The target was a domain of albumin, the major carrier protein of blood plasma, from the Sumatran orangutan (Pongo abelii). The site comprised several helices and adjoining loops, with a mixture of hydrophobic and polar side chains, and the binder was an antibody Fv. All structures and effects described here came from computational prediction, and binding was never measured.

Target sequence: RGVFRRDAHKSEVAHRFKDLGEEKFKALVLIAFAQYLQQCPFEDHVKLVNEVTEFAKTCVADESAENCDKSLHTLFGDKLCTVATLRETYGEMADCCAKQEPERNECFLQHKDDNPNLPRLVRPEVDVMCTAFHDNEETFLKKYLYEIARRHPYFYAPELLFFAVRYKAAFTECCQAADKAACLLPKLDELR

Starting design: VH: EVQLVQSGAEVKKPGASVKVSCKASGYTFTKYYMHWVRQAPGQGLEWIGGIRPNDGETKYRQKFQGRVTMTADTSTSTVYMELSSLRSEDTAVYYCARRKGHIADPFSTGALAVWGQGTLVTVSS VL: DVQVTQSPSSLSASVGDRVTITCRSSQSDLNLFGFQTFSWYLHKPGKAPQLLIYGASSLASGVPDRFSGSGSGTDFTLTISSLQPEDFATYYCMQYFFTLYTFGQGTKVEIK

Computed backbone of the complex, before any changes:
């Protein structure tokens, strides 16, 4: 079998999208942006995730389309550098945008803020959480993932994805249980 | 240049403990995961566990859980692996190895790019 | 737990031969941004292991281009296009999955 990666997959972003599937792709993109743009509101991150997801779908449909052959570091850095408030909110990180890859990515990494001075994340009551999960499961789960990721920019991103999967499973099981709190709270405590 | 220098060979009796050190230089110690891998005589490579040096968080292979402790000393840029309740099966060369990519880089791999020279631990009665 | 099966366990070859080594993972949900979780190592007696391929297909620094990696999902391949005298060694694949690192059993490449 003589399939070469370069010949079989011209677009790295298209390949990643196909391998992960849409939901995992969106979750990982959300984690990445939240860990770099720690002060941006959730709604701005949803917009960025949607833009990247639509671009990835374009590349899946046609790997020769514009920009689809660029590296993930280049695509991510270019997207970071389009954020309108970057200079105002992230000053020194915005200076990274004058650099070329790989130096630009190294520069971004040096400016991640391990102590972002964000309010302590407080867990709502179980019934409130289950109502939010029921009303809009996707938004509820993404909001929680965003809040964790922006507070922990050095937490290993793939582990956050696996955390998100287990988090969703706990709500799926326990928000249908007779005693939601007895089911859910131990599972959430075990997850950290 | 990036280097990992390990402590010297050890000879231990069954039931004892061993503590192997791995001193890092040439890079920012707290920004990269450190791992331990061993090879027993006639066997393949076996991952033992890893540590995040900035806060000391560890993950261990299940078979070592309860017997292994990994620690990091940021003031000396040194990681330690202690294995207790030694058995003859623990005779092996123990390597520390640094992950290739920065802890915070979502595009980095789990590949083990830089390796220590290895420390032979012999457990014999 | 993730199991990584490497084959063959050994092979005999001559200088100039094309050599192919394969690894198969028991878990298909492996990719964080694609091929970033799979790597290949060369190990000679008395020396530390050496990274050859990372991200399934990317050459590590200083590794000759006769080495190549390919694959996705559960099946991954290391190819040496034209075996050289210095390539007689034991080769290992390694996979990162759910925070665990798992090595294949190894493939000893011996001179014929």
């Amino acid at each position: 079998r003589g399939v070469f990666r370069r010949d079989a997959h011209k677009s790295e972003v298209a390949h990643r999208f196909k391998d992960l599937g849409e939901e995992k792709f969106k979750a990982l993109v959300l984690i990445a942006f939240a860990q770099y743009l720690q002060q941006c509101p959730f709604e701005d991150h949803v917009k960025l995730v949607n833009e990247v997801t639509e671009f990835a779908k374009t590349c899946v449909a046609d790997e020769s389309a514009e920009n689809c052959d660029k590296s993930l570091h280049t695509l991510f850095g270019d997207k970071l550098c389009t954020v309108a408030t970057l200079r105002e909110t992230y000053g020194e990180m915005a200076d990274c945008c004058a650099k070329q890859e790989p130096e630009r990515n190294e520069c971004f990494l040096q400016h991640k803020d391990d102590n972002p001075n964000l309010p302590r994340l407080v867990r709502p009551e179980v019934d409130v959480m289950c109502t939010a999960f029921h009303d809009n499961e996707e938004t509820f789960l993404k909001k929680y993932l965003y809040e964790i990721a922006r507070r922990h920019p050095y937490f290993y991103a793939p582990e956050l994805l696996f955390f998100a999967v287990r988090y969703k499973a706990a709500f799926t099981e326990c928000c249908q249980a007779a005693d939601k709190a007895a089911c859910l709270l131990p599972k959430l405590d075990e997850l950290r | 240049e990036v280097q990992l220098v390990q402590s010297g060979a050890e000879v231990k009796k069954p039931g004892a403990s061993v503590k192997v050190s791995c001193k890092a230089s040439g890079y920012t110690f707290t920004k990269y995961y450190m791992h331990w891998v061993r090879q027993a005589p006639g066997q393949g490579l076996e991952w033992i566990g890893g540590i995040r040096p900035n806060d000391g968080e560890t993950k261990y292979r299940q078979k070592f859980q309860g017997r292994v402790t990994m620690t990091a000393d940021t003031s000396t840029s040194t990681v330690y692996m202690e294995l207790s309740s030694l058995r003859s099966e623990d005779t092996a060369v123990y390597y520390c190895a640094r992950r290739k990519g920065h802890i915070a880089d979502p595009f980095s791999t789990g590949a083990l790019a830089v390796w220590g020279q290895g420390t032979l631990v012999t457990v014999s009665s | 737990d993730v199991q990584v099966t490497q084959s063959p366990s050994s092979l005999s070859a001559s200088v100039g031969d094309r050599v192919t080594i394969t690894c198969r993972s028991s878990q298909s949900d492996l990719n964080l941004f694609g091929f970033q979780t799979f790597s290949w190592y060369l190990h000679k007696p008395g020396k530390a292991p050496q990274l050859l391929i990372y991200g399934a297909s990317s050459l590590a620094s200083g590794v000759p281009d006769r080495f190549s990696g390919s694959g996705s999902g559960t099946d991954f391949t290391l190819t040496i296009s034209s075996l050289q005298p210095e390539d007689f060694a034991t080769y290992y694949c390694m996979q990162y999955f759910f925070t665990l690192y798992t090595f294949g059993q190894g493939t000893k490449v011996e001179i014929k």

Heavy- and light-chain residues carry the prefixes H: and L:, and unprefixed residues belong to albumin. Numbering is sequential along each chain. Each variant was made from, and compared with, the best design so far, termed the reference.

## Variant 1: L:Phe98→Leu

L:Phe98 in CDR-L3, which rested against Phe162, was replaced by leucine. Predicted binding was essentially unchanged, and the starting design remained the reference. Leucine kept the Phe162 contact, although the pose shifted and H:Asp105 lost its hydrogen bond to Asn105. An aliphatic side chain apparently served about as well as a ring here.

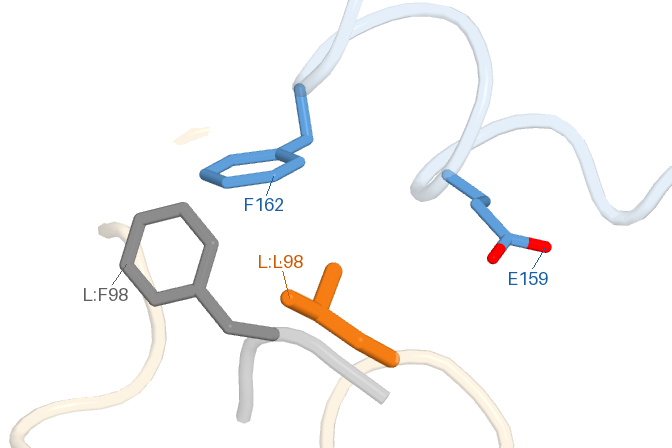
L:Phe98→Leu beside Glu159 and Phe162, with the old side chain in gray, the new one in orange and target residues in blue. In every panel, a dashed line is a polar contact in that particular model; some don't hold up in repeat predictions, and the text doesn't count them.

## Variant 2: H:Asn54→Tyr and L:Phe35→Thr

H:Asn54 in CDR-H2, which only grazed Asp114, became tyrosine, while L:Phe35 in CDR-L1, which lay against His15 and Arg16, became threonine. Predicted affinity increased greatly, and both edits were carried forward.

H:Tyr54 packed against Asp114 and Tyr154 and hydrogen-bonded to the Asp114 backbone, whereas L:Thr35 had no stable partner. In the shifted pose, L:Phe33 gained contacts with Ala32 and Ala157, while H:Arg99 left Tyr156 and H:Asp105 lost its bond to His73. Added aromatic packing, removal of light-chain bulk or both could have contributed, since neither edit was tested alone.

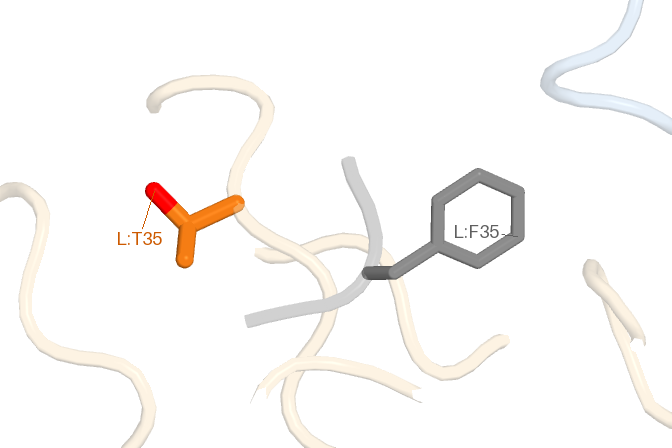
L:Phe35→Thr, with the old binder overlaid on the new pose and no target residue near enough to be drawn.

## Variant 3: H:Phe107→Trp

Tryptophan replaced H:Phe107, a CDR-H3 residue seated against helical Leu72, His73 and Phe76. Predicted binding was improved, and this variant became the reference. Tryptophan retained those partners and also reached Asn105, suggesting that the larger indole filled this mostly hydrophobic patch more completely.

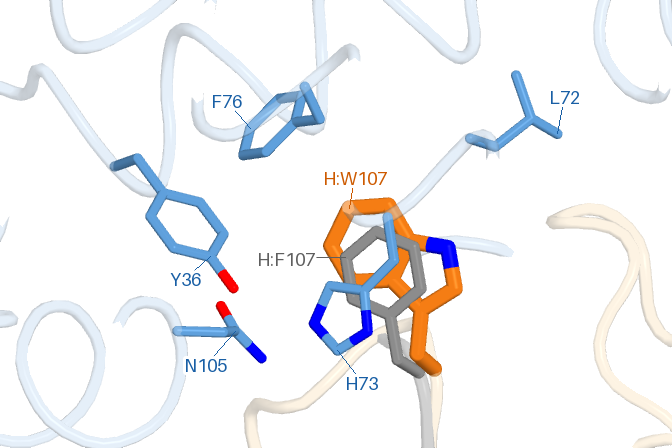
H:Phe107→Trp among Tyr36, Leu72, His73, Phe76 and Asn105.

## Variant 4: H:Gly110→Pro

H:Gly110 in CDR-H3, which had no persistent contact with albumin, was changed to proline. The edit increased predicted affinity and was kept in the reference.

Proline itself only brushed Tyr156, but the pose moved. H:Arg99 returned to Tyr156, H:Asp105 regained its bond to His73, and H:Tyr54 gained one to Asp114. An unfavorable approach of H:Glu57 to Glu159 disappeared, as did a salt bridge from H:Lys59 to the same residue. Because proline restricts a backbone that glycine leaves flexible, the benefit probably arose through loop conformation.

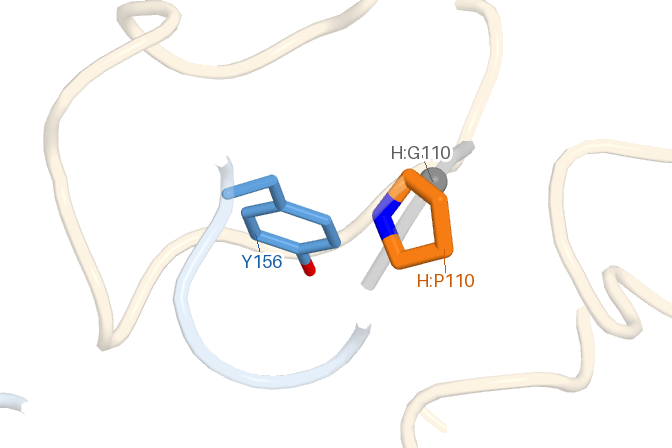
H:Gly110→Pro near Tyr156, with the old binder overlaid on the new pose.

## Variant 5: L:Thr35→Glu

Glutamate replaced L:Thr35, which by now hydrogen-bonded to His15 and Asp19 and also held Asp19 through packing and a backbone hydrogen bond. Predicted binding was about the same, so threonine stayed. Glutamate preserved the His15 and backbone bonds but brought its negative charge close to Asp19. The surviving contacts may have been enough to offset that repulsion.

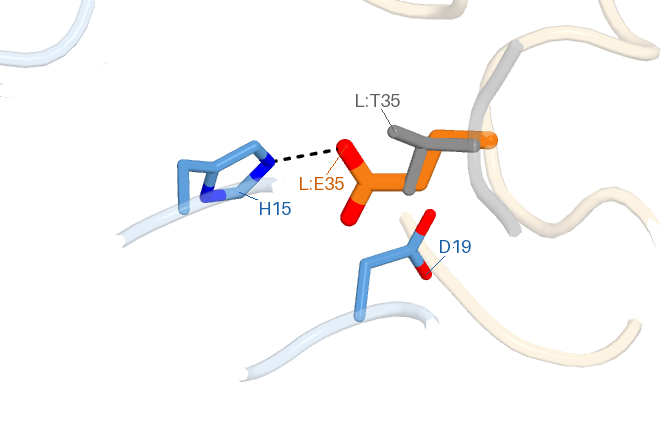
L:Thr35→Glu beside His15 and Asp19.

## Variant 6: H:Pro106→Gly

H:Pro106 in CDR-H3, whose ring sat against Ala32 and Tyr36, was changed to glycine. Predicted affinity decreased sharply, and the edit was dropped. Glycine made only glancing contact with Ala157 and Pro158, and the pose shifted. H:Asp105 lost its bond to Asn105, and L:Thr35 its backbone bond to Asp19. Proline likely supplied both a nonpolar surface for the helix and the rigidity to position its neighbors.

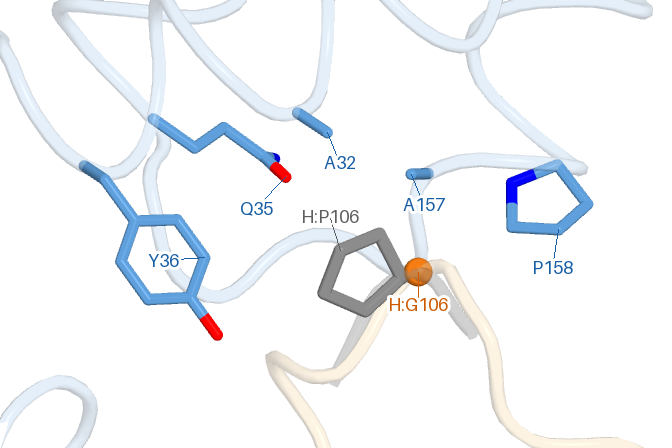
H:Pro106→Gly with Ala32, Gln35, Tyr36, Ala157 and Pro158.

## Variant 7: H:Ala104→Tyr

Tyrosine was substituted for H:Ala104 in CDR-H3, which touched Lys112 and Tyr154 and bonded to Lys112 through its own backbone. Predicted binding was reduced, and alanine was retained. Tyrosine kept these interactions and added a hydrogen bond to Asp114, and CDR-L1 gained contacts too. However, H:Lys31 lost its hold on Tyr154, and H:Tyr54 its packing against Asp114. The large ring may have crowded out neighbors already engaging these target loops.

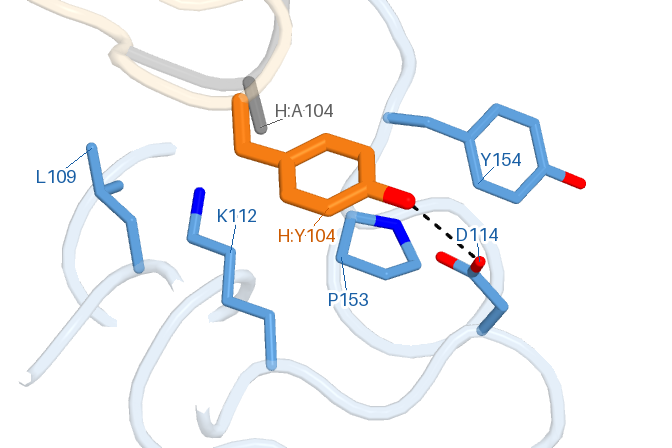
H:Ala104→Tyr among Leu109, Lys112, Asp114, Pro153 and Tyr154.

## Variant 8: H:Ile103→Glu

H:Ile103 in CDR-H3, which leaned on Tyr154, became glutamate. There was no clear change in predicted affinity, and the reference stood. Glutamate merely skimmed Tyr154, Phe155 and Tyr156, and H:Tyr54 lost its Asp114 interactions. New contacts elsewhere, including a salt bridge from L:Asp29 to Arg166, may have compensated.

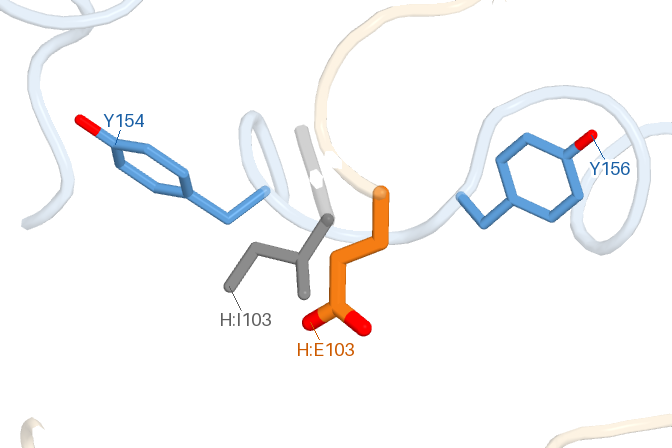
H:Ile103→Glu next to Tyr154 and Tyr156.

## Variant 9: L:Thr35→Ser

L:Thr35, the partner of His15 and Asp19, was trimmed to serine. This left predicted binding unchanged and was not carried forward. Serine reproduced the hydrogen bonds without the packing against Asp19, implying that threonine's methyl group contributed little.

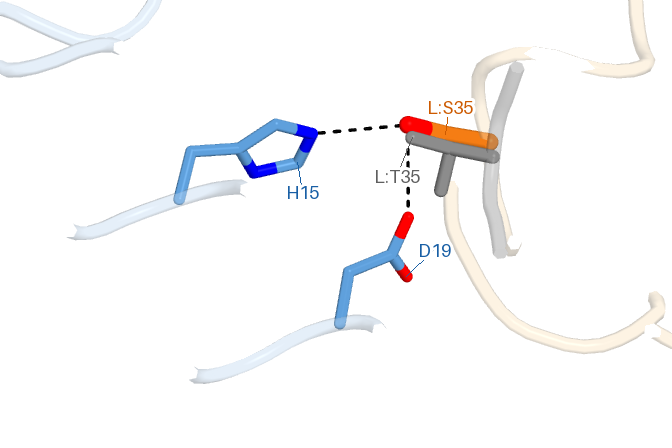
L:Thr35→Ser beside His15 and Asp19.

## Variant 10: H:Tyr54→Arg and H:Pro106→His

Arginine replaced H:Tyr54, which engaged Asp114 and Tyr154, and histidine replaced H:Pro106, which contacted Ala32 and Tyr36. Predicted binding was greatly reduced, and neither edit was kept. The complex could not be modelled reliably, so no contacts could explain the result. Losing the proline was a plausible cause given variant 6, but the edits were not separated.

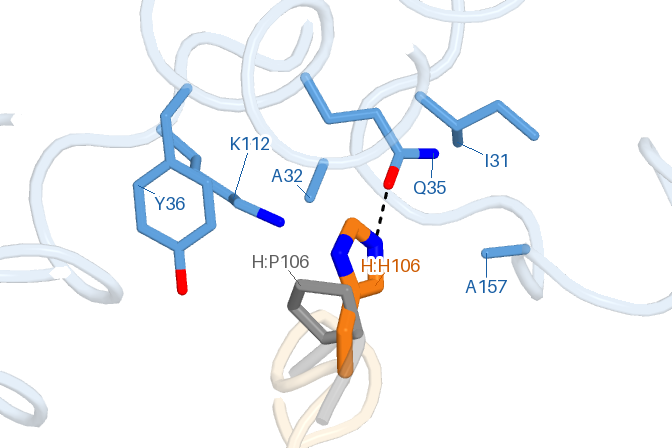
H:Pro106→His with Ile31, Ala32, Gln35, Tyr36, Lys112 and Ala157.

## Variant 11: H:Asp105→His

H:Asp105 in CDR-H3, which hydrogen-bonded to His73 and Asn105 and lay against His73 and Leu109, was changed to histidine. A large decrease in predicted affinity followed, and aspartate stayed. The binder's placement was too uncertain to assign new contacts. The compact carboxylate presumably accepted hydrogen bonds in a geometry that a bulkier, mostly neutral imidazole could not match.

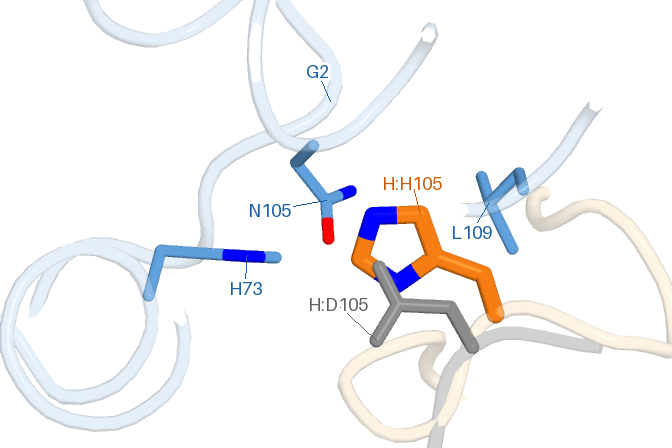
H:Asp105→His with albumin's Gly2, His73, Asn105 and Leu109.

## Variant 12: H:Arg99→Tyr and H:Ala104→Tyr

Tyrosines replaced both H:Arg99, which rested on Tyr156, and H:Ala104, which contacted Lys112 and Tyr154. Predicted affinity decreased, and the pair was discarded. Both CDR-H3 tyrosines kept the earlier contacts and added hydrogen bonds, to Tyr156 and Asp114 respectively. Yet H:Lys31 again left Tyr154, and H:Asp105 lost its bond to Asn105. The resemblance to variant 7 suggested crowding by H:Tyr104 that H:Tyr99 did not make up for.

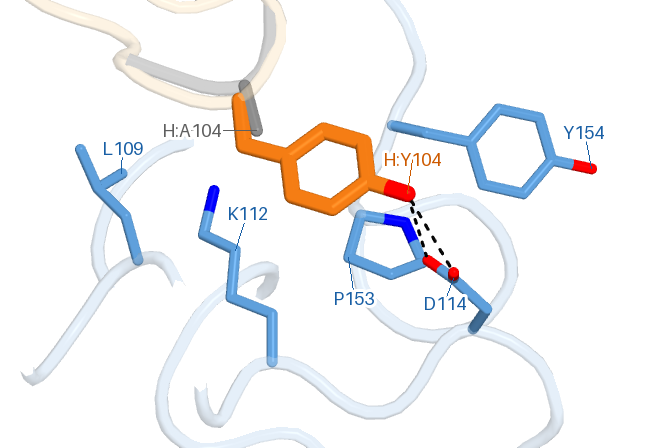
H:Ala104→Tyr in the double variant, among Leu109, Lys112, Asp114, Pro153 and Tyr154.

## Variant 13: L:Phe33→Asp

L:Phe33 in CDR-L1, which lay over Pro158 and Glu159 in the reference, became aspartate. Predicted binding was effectively unchanged, and the edit was not adopted. Aspartate still touched Pro158 and formed a salt bridge and a backbone hydrogen bond with Arg16, while L:Leu32 reached Leu161. Charge pairing seemed to trade evenly with aromatic packing.

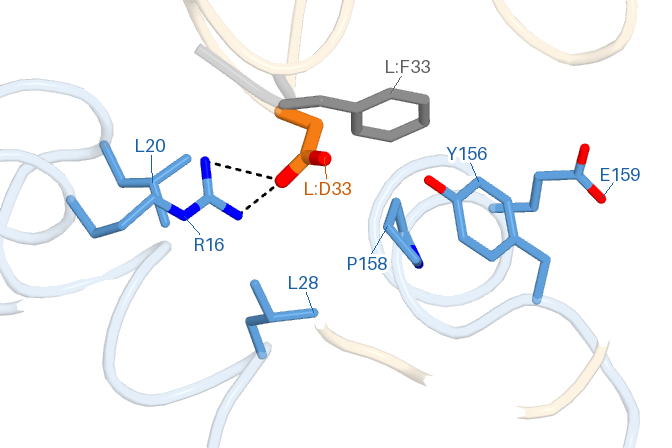
L:Phe33→Asp with Arg16, Leu20, Leu28, Tyr156, Pro158 and Glu159.

## Variant 14: H:Arg99→Met and H:Ser108→Trp

Methionine replaced H:Arg99, which packed against Tyr156, and tryptophan replaced H:Ser108 in CDR-H3, whose backbone hydrogen-bonded to the same residue. Together they strongly reduced predicted binding, and the reference was retained. Both new side chains contacted Tyr156, as did H:Tyr33, and tryptophan also reached Pro158, but the backbone bond was gone. The extra packing apparently could not replace it, although this variant alone did not show which edit was responsible.

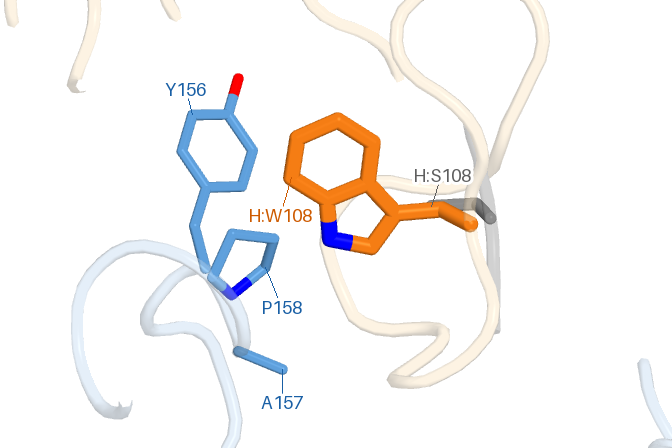
H:Ser108→Trp in the double variant, beside Tyr156, Ala157 and Pro158.

## Variant 15: H:Ser108→Trp

H:Ser108, with its backbone bond to Tyr156, was next changed to tryptophan on its own. Predicted affinity decreased steeply, so serine stayed. Tryptophan scarcely reached Tyr156 and the backbone bond was again absent. H:Lys31 also lost its packing against Tyr154, and H:Asp105 its bond to Asn105. This edit was thus sufficient for a large loss, probably because its bulk disturbed the seating of CDR-H3.

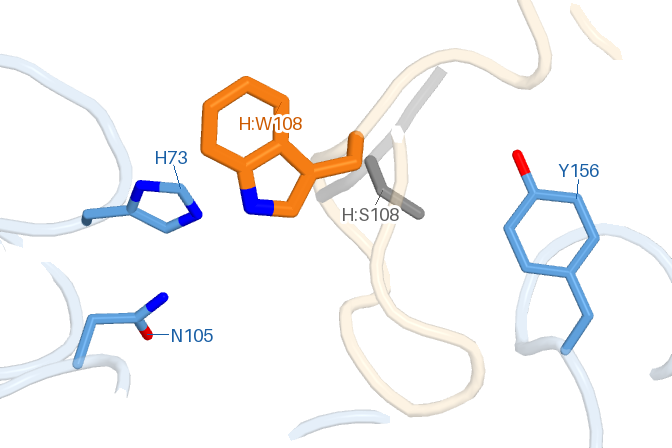
H:Ser108→Trp with His73, Asn105 and Tyr156.

## Variant 16: L:Phe33→Leu

Leucine took the place of L:Phe33, the neighbor of Pro158 and Glu159. Predicted affinity held level, and phenylalanine was kept. Leucine contacted only Pro158, while L:Leu32 gained packing with Leu161 and L:Thr35 with His15. As with aspartate, the aromatic ring appeared dispensable.

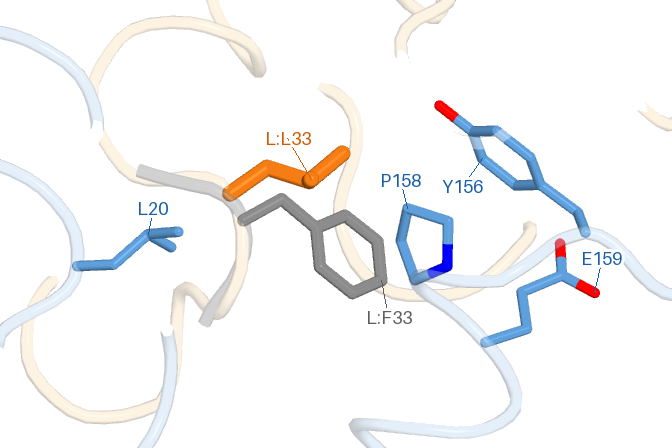
L:Phe33→Leu near Leu20, Tyr156, Pro158 and Glu159.

## Variant 17: L:Thr35→Asn

L:Thr35, hydrogen-bonded to His15 and Asp19, was exchanged for asparagine. Predicted binding was unchanged, as was the reference. Asparagine lost the side-chain hydrogen bonds but kept the packing and backbone bond with Asp19. That backbone bond was common to threonine, glutamate, serine and asparagine, which may explain their similar outcomes.

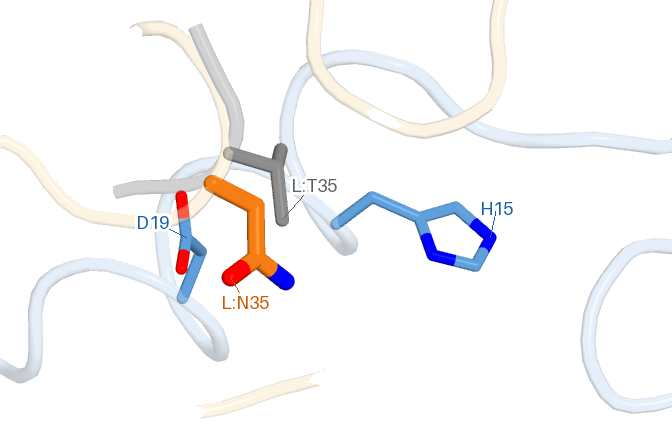
L:Thr35→Asn beside His15 and Asp19.

## Final design and target preferences

The best design was variant 4, which carried H:Asn54→Tyr, H:Phe107→Trp, H:Gly110→Pro and L:Phe35→Thr. Its predicted binding was greatly improved over the start, and its interface was modelled with confidence.

Final sequence: VH: EVQLVQSGAEVKKPGASVKVSCKASGYTFTKYYMHWVRQAPGQGLEWIGGIRPYDGETKYRQKFQGRVTMTADTSTSTVYMELSSLRSEDTAVYYCARRKGHIADPWSTPALAVWGQGTLVTVSS VL: DVQVTQSPSSLSASVGDRVTITCRSSQSDLNLFGTQTFSWYLHKPGKAPQLLIYGASSLASGVPDRFSGSGSGTDFTLTISSLQPEDFATYYCMQYFFTLYTFGQGTKVEIK

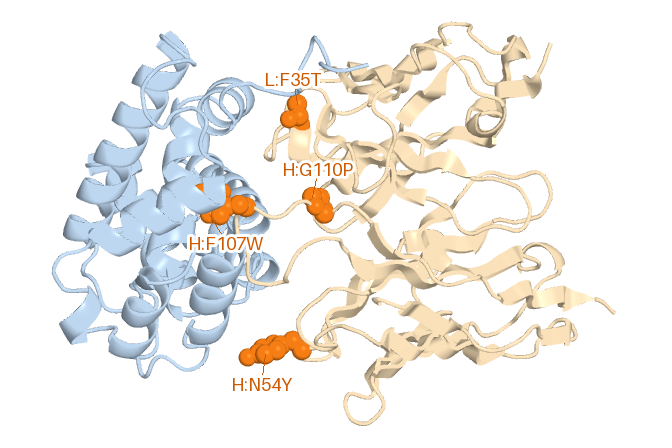
The final complex, with albumin in pale blue, the binder in pale orange and side chains differing from the start as orange spheres.

The predictions favored an interface built on CDR-H3. A large aromatic, H:Trp107, suited the helical surface formed by Leu28, Val29, Ala32, Leu72, His73 and Phe76. Beside it, the preferred residues were a rigid H:Pro106 against Ala32 and Tyr36, and a short acidic H:Asp105 bonded to His73 and Asn105. Small residues were favored at H:104 and H:108, whose backbones bonded to Lys112 and Tyr156, and proline at H:110 probably helped to shape the loop.

Around this core, H:Lys31 and H:Tyr54 engaged Tyr154, although the benefit of H:Tyr54 was seen only together with the removal of L:Phe35. The light chain was more permissive, accepting several polar residues at L:35, aromatic, aliphatic or acidic ones at L:33 and, in the starting design, leucine at L:98. H:103 likewise tolerated glutamate. The predictions argued against glycine at H:106, histidine at H:105 and bulky aromatics at H:104 or H:108, even where those rings made new contacts of their own.